# Designing a minibinder against toxin RelG

The target is RelG, a bacterial toxin, and the binder is an 86-residue miniprotein.

Target sequence: MAYSISYHRLVKSEDIPKLDSAIKTRIKKAIETRLMVAPEKYGEPLRKTLKGYWKLRVGDYRVVFRVEGDEITVLGIRHRRDIYKVMTEGRTQR

Starting binder: MKNLTVDELEKKIDKLLKDDPEYMYNDDYYEDEETGDEMIELKFKRVGGEPLAGGIFNLNDEEEKEKAKEKLIEIIKLIEYFLKNR

In silico complex, binder last:
Amino acid sequence: MAYSISYHRLVKSEDIPKLDSAIKTRIKKAIETRLMVAPEKYGEPLRKTLKGYWKLRVGDYRVVFRVEGDEITVLGIRHRRDIYKVMTEGRTQR
Amino acid sequence: MKNLTVDELEKKIDKLLKDDPEYMYNDDYYEDEETGDEMIELKFKRVGGEPLAGGIFNLNDEEEKEKAKEKLIEIIKLIEYFLKNR
């Protein structure tokens, strides 16, 4: 099954520009080779207020995403210490 | 390896696995609802498979923190074994 991927506007404008080139490359590869291939096999479901969302671990970073049919939406890419707060401060609004 | 922190052991796992296509390690840090203690759930598995090793540990309890480190060391040894025997 092929998945399509889209990114929340703040992922493009805030999260990705903050990444250094090494981790950015590693995250891009993980998204392409893992999420777009089998998001629910590689992802882990999130708890509490983020129930219904998933995370992918890439080093110290987390990629938070949602799966709806064959569409993946990436909602956050942040350091593990920051990701929960960033997600609960408005990223889950459609 | 017993002198390493949980964080240092997790970084060692990341270096060993990197972006391996067959095996994965996941952690989930959360707050216990009753006590507010910092909890970790850790899992090592084949992609699409059942957990091969893991557990849930209270990081605010020194005995449980040591058990978490022991589990992480076990996971490191499993990773080394599987990568060597592939």

The site on RelG spans strands (including K55, R57 and R62), helices (R26, Y42, Y84) and loops (E44, R47, R80). Every structure and outcome here is a prediction from modelled target–binder complexes, with nothing measured. Each trial alters the baseline, the best design so far, and is compared with it.

## 1. What does D to Q at position 27 do?

D27, in the binder's first strand, forms salt bridges with target R57 and R62 and a backbone hydrogen bond to K55. Computed binding goes down, so the baseline stays. The variant cannot be placed reliably on RelG, but losing a negative charge beside two arginines is a plausible cause.

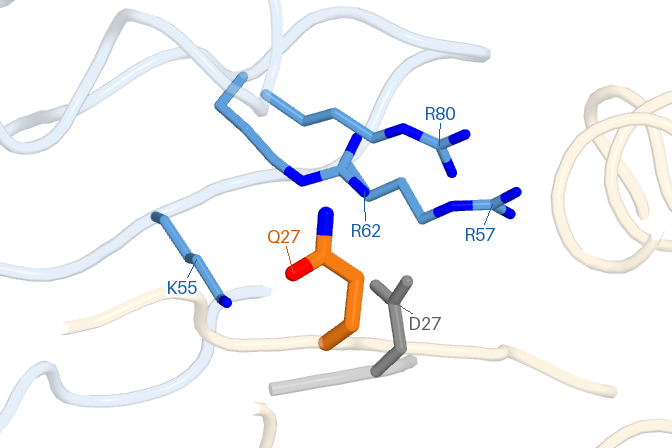
D to Q at position 27 beside target K55, R57, R62 and R80, with the old side chain gray, the new one orange and target residues blue. The close-ups each come from a single predicted structure, whose polar contacts are dashed; some don't hold up in repeat predictions, and the text doesn't count them.

## 2. How do D to W at position 14 and D to Y at position 28 fare?

In the binder's first helix, D14 pairs with target R26 and hydrogen-bonds to the G59 backbone. First-strand D28 pairs with target R47 and K55. The variant ranks worse and is dropped. Its placement is uncertain, and although lost salt bridges may matter, neither substitution can be blamed alone.

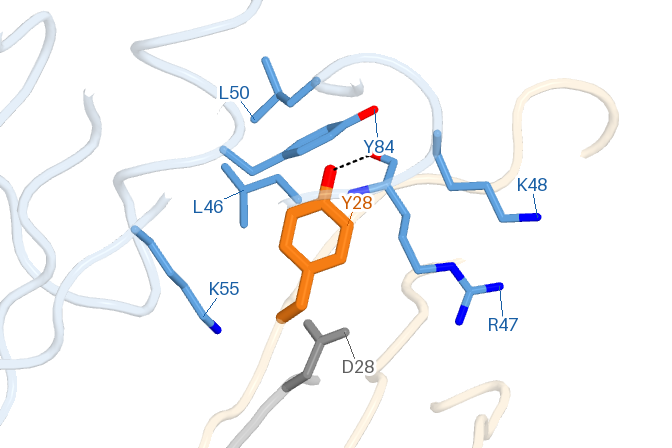
D to Y at position 28, near target L46, R47, K55 and Y84.

## 3. What follows from E to L at position 41?

E41, in the binder's second strand, forms a salt bridge with target R47. The substitution is predicted to be tolerated, ranking about the same, and the baseline keeps glutamate. Leucine makes no lasting target contact, suggesting that this bridge contributes little.

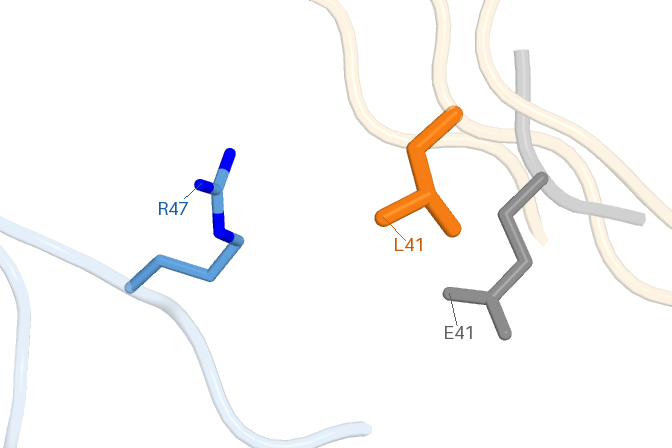
E to L at position 41, beside target R47.

## 4. What happens with D to W at position 28?

Binder D28 pairs with target R47 and K55. With tryptophan, the design is predicted to bind far more tightly and becomes the baseline.

W28 packs against target L46, L50, K55, V64, I83 and Y84. Burying a broad ring among these mostly nonpolar side chains probably outweighs the lost salt bridges. The binder's helix also changes partners: D7 trades target R80 for R81, E10 meets target R80, and K11 pairs with target D60.

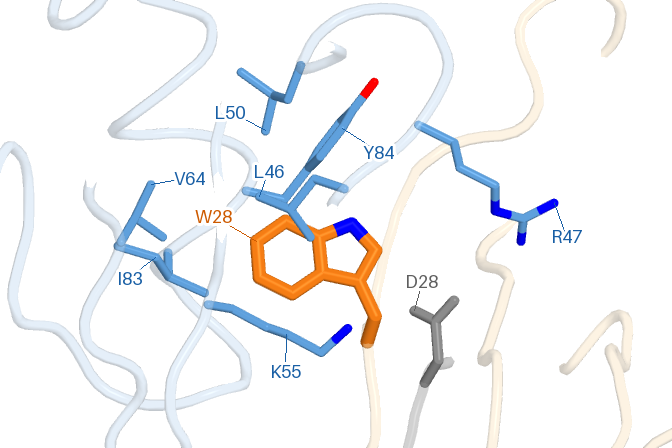
D to W at position 28, among target L46, L50, V64, I83 and Y84.

## 5. How does Y to L at position 29 compare?

Y29, in the binder's first strand, rests against target R80 and R81. Computed binding goes up, and leucine is carried forward.

L29 touches the same arginines. Binder D7 regains target R80, W28 adds target R62, and M24 adds target E44, while K18 loses a backbone hydrogen bond to target R57. The smaller side chain may let its neighbours settle better.

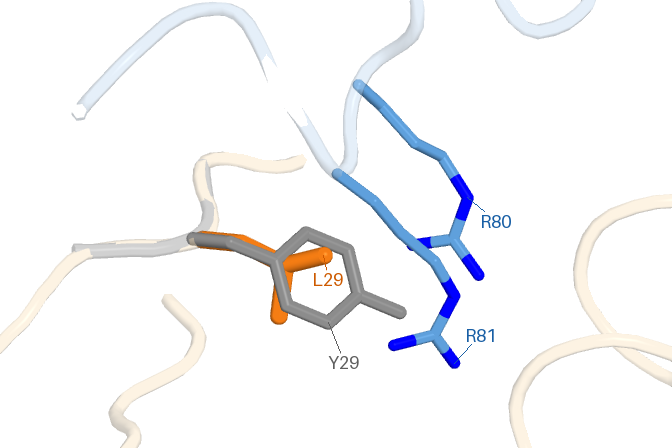
Y to L at position 29, beside target R80 and R81.

## 6. What does D to E at position 19 do?

The binder's loop residue D19 pairs with target R26 and makes a backbone hydrogen bond to R34. The predicted effect is negative, so aspartate stays.

E19 forms salt bridges with both arginines, but binder D14 loses target R26, D20 loses target R34, and K11 loses target D60. The extra length seems to disturb the surrounding polar network.

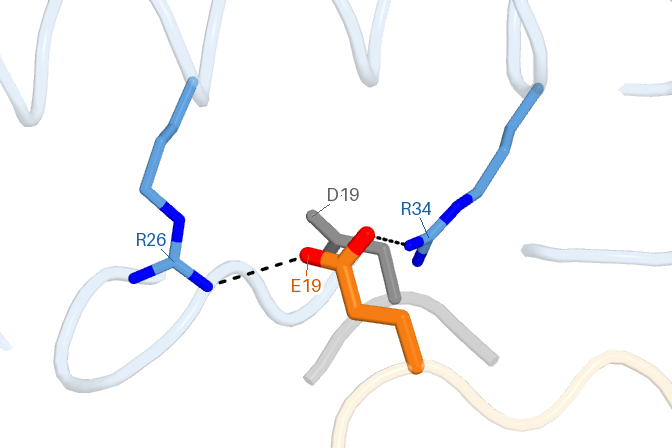
D to E at position 19, with target R26 and R34.

## 7. What comes of W to D at position 28?

Binder W28 lies against the target's nonpolar patch, along with K55 and R62. Restoring aspartate ranks far worse, and the baseline stands. D28 recovers its bridges to target R47 and K55, while binder Y30 leaves target Y84 for R47. Charge pairing apparently cannot replace the ring's packing.

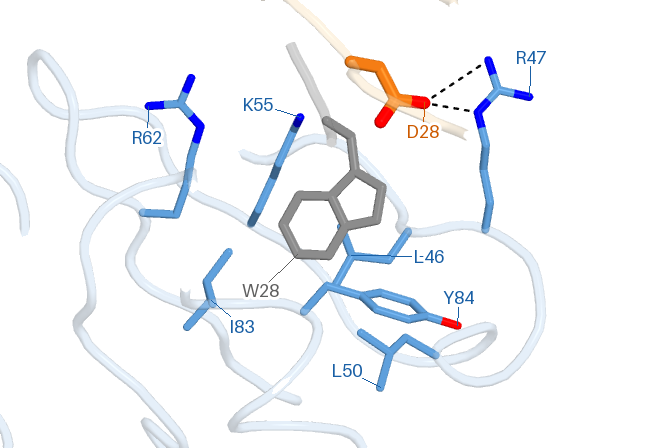
W to D at position 28, near target L46, R47, K55 and Y84.

## 8. How does Y to I at position 30 fare?

Y30, in the binder's first strand, leans on target Y84. The substitution is predicted to be very damaging and is discarded. No dependable model of the complex emerges, so a preference for a flat ring over a branched side chain is only an inference.

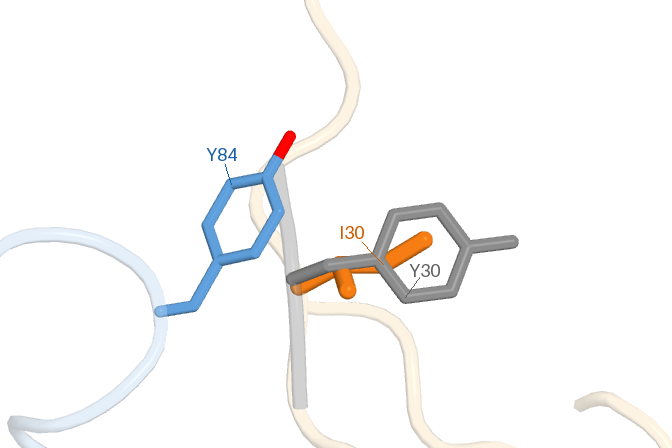
Y to I at position 30, beside target Y84.

## 9. What do M to W at position 24 and E to T at position 33 do?

The binder's first-strand M24 contacts target Y42 and E44, while its loop residue E33 grazes target K48 and T49. Computed binding goes down sharply, and neither substitution is kept.

W24 retains both partners and hydrogen-bonds to the target's Y42 backbone, and T33 brushes target T49 and Y84. These contacts do not explain the drop or single out either substitution.

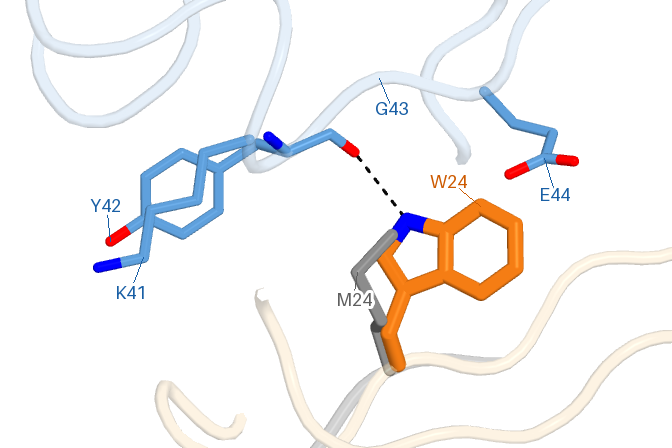
M to W at position 24, near target K41, Y42 and E44.

## 10. What happens with P to Q at position 21 and W to V at position 28?

In the binder, loop residue P21 only just reaches target R34, and W28 covers the nonpolar patch. The pair ranks far worse and is set aside. The new contacts are uncertain. Valine may be too small for the patch, though losing proline's rigidity could also matter.

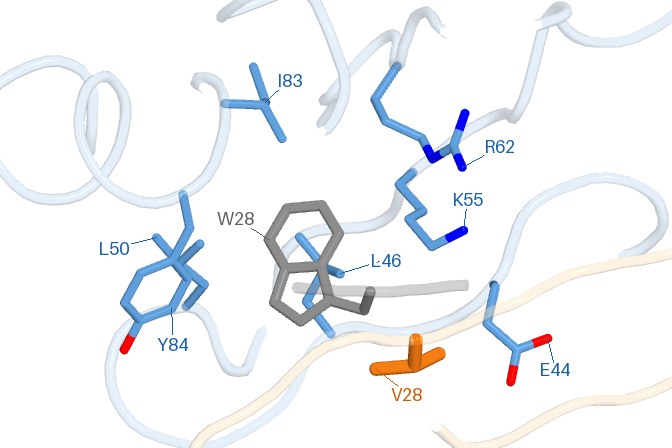
W to V at position 28, among target L46, L50, I83 and Y84.

## 11. How do M to Q at position 24 and N to T at position 26 compare?

Along the binder's first strand, M24 touches target Y42 and E44, and N26 touches target E44 and K55. The pair is predicted to be advantageous and enters the baseline.

Q24 hydrogen-bonds to target E44 and the Y42 backbone, T26 rests on target K55, and binder D27 gains a backbone hydrogen bond to target R62. Glutamine's polarity or threonine's preference for strands may help, but their effects cannot be separated. Bonds to Y42 and R62 also appear in trial 9, so they alone ensure no gain.

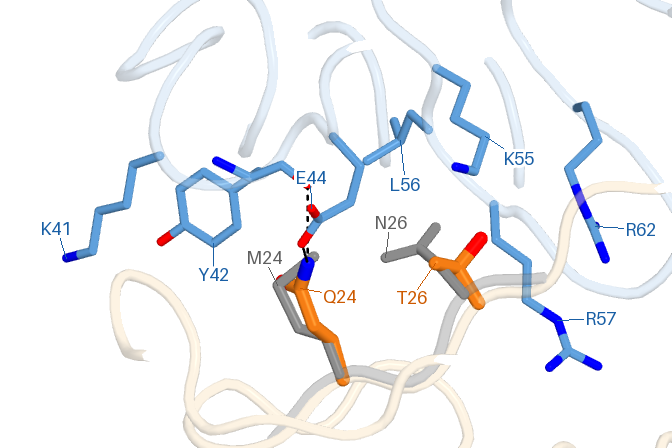
M to Q at position 24 and N to T at position 26, with target Y42, E44 and K55.

## 12. What does W to E at position 28 do?

Binder W28 still sits against target L46, L50 and their neighbours. The variant is predicted to bind far more weakly, so tryptophan remains. Modelling gives no trustworthy arrangement, but as with aspartate, a charged group probably suits this patch poorly.

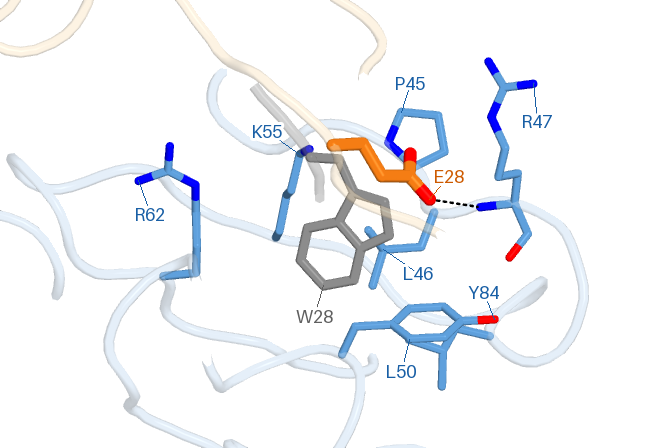
W to E at position 28, near target L46, L50, K55 and Y84.

## 13. What follows from Y to E at position 25?

Y25, in the binder's first strand, has only slight contact with target R57. Computed binding is essentially unchanged, and the baseline keeps tyrosine. E25 makes a salt bridge and a backbone hydrogen bond with R57, but binder E10 loses its bridge to target R80, possibly cancelling the gain.

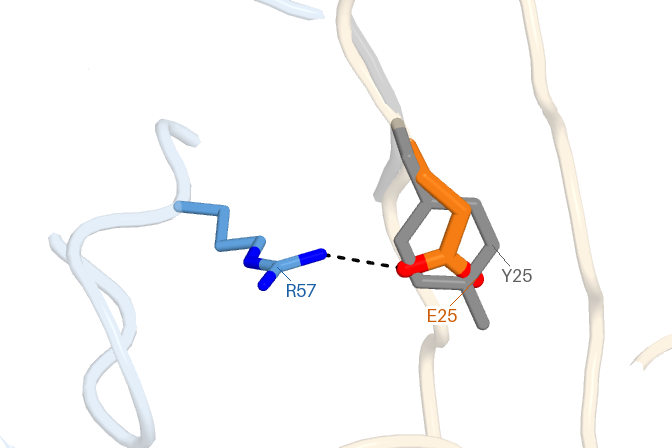
Y to E at position 25, beside target R57.

## 14. How do D to E at position 19 and Y to A at position 30 fare?

Binder D19 engages target R26 and R34, while Y30 lies on target Y84. The predicted effect is strongly negative, and both are retained as they were.

E19 keeps only R26, and binder D14 and D20 lose the same bonds as in trial 6. A30 still touches target Y84, with less surface to offer. The steeper fall hints that the missing ring adds a cost, though alanine is not tested alone.

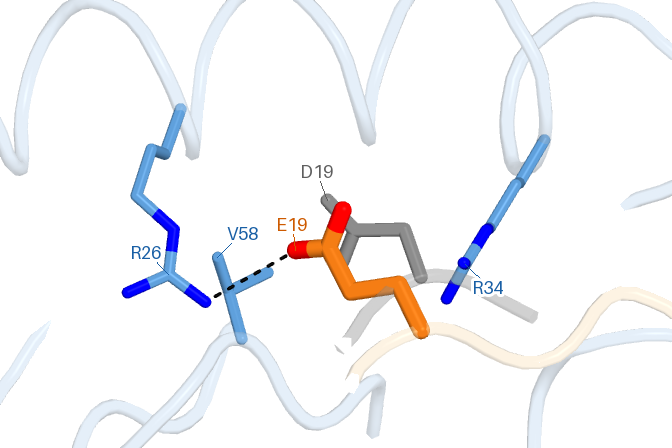
D to E at position 19, with target R26, R34 and V58.

## 15. What comes of K to G at position 18?

K18, in a binder loop, skims target R26. Glycine ranks better and joins the baseline. G18 makes a backbone hydrogen bond to target R57, a contact this position lost in trial 5. Glycine's flexibility may help the loop reach it.

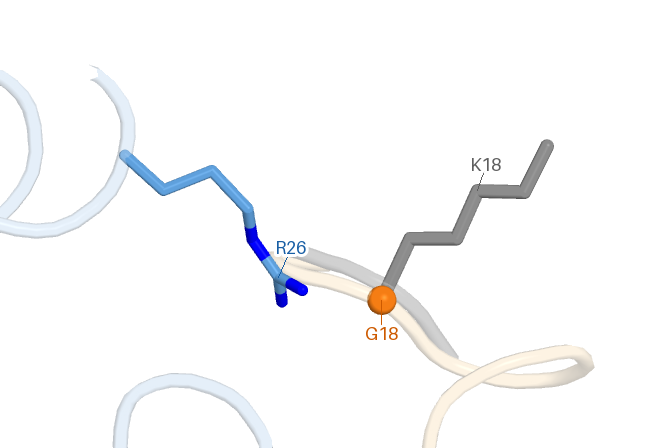
K to G at position 18, near target R26.

## 16. What happens with D to Y at position 14 and D to G at position 27?

Binder D14 now pairs with target R26 and R57, and binder D27 with target R62 and R80. Computed binding goes down steeply, leaving the baseline in place. No reliable complex is predicted. Removing both charges from this arginine-rich surface is a likely cause, with each substitution's share unknown.

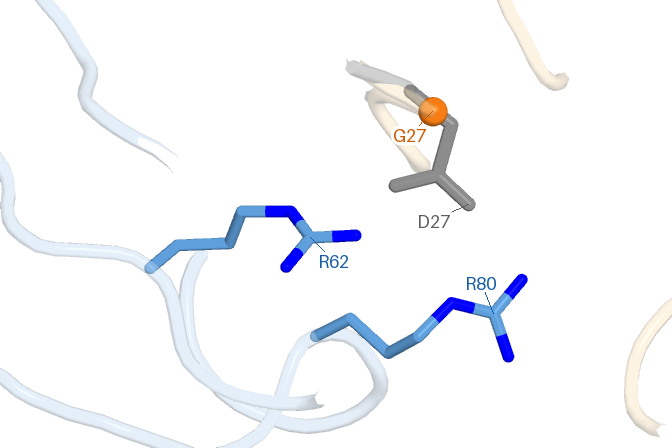
D to G at position 27, laid onto the earlier design's pose beside target R62 and R80.

## The final design and what RelG wants

The best design comes from trial 15 and ranks far better than the start, with a confidently predicted interface. It carries G18, Q24, T26, W28 and L29.

Final binder: MKNLTVDELEKKIDKLLGDDPEYQYTDWLYEDEETGDEMIELKFKRVGGEPLAGGIFNLNDEEEKEKAKEKLIEIIKLIEYFLKNR

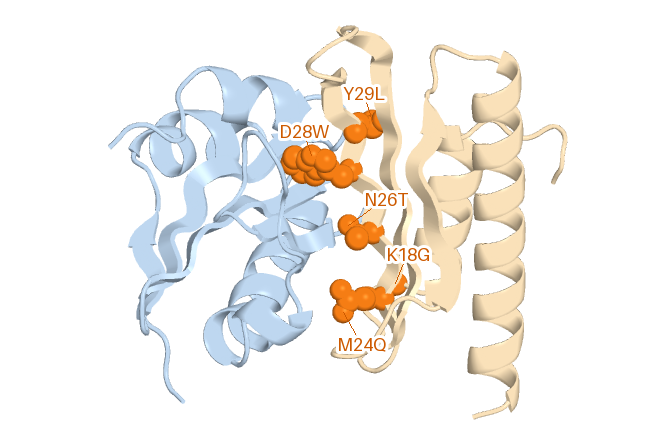
The final complex, with the target pale blue, the binder pale orange and side chains that differ from the start as orange spheres.

Above all, the predictions favor tryptophan at binder position 28, against the target's nonpolar patch. Beside it they favor leucine at 29 and tyrosine at 30. Glutamine at 24 and threonine at 26 are favored as a pair, as is glycine on its own at loop position 18.

Around this core, the models favor keeping binder aspartates at 19 and 27 facing target arginines, and probably at 14, which is changed only in combination. They argue against acids at 28, isoleucine at 30, a longer acid at 19 and a neutral residue at 27. Salt bridges are not equally valuable: removing one at binder position 41 or adding one at 25 leaves predicted binding about the same.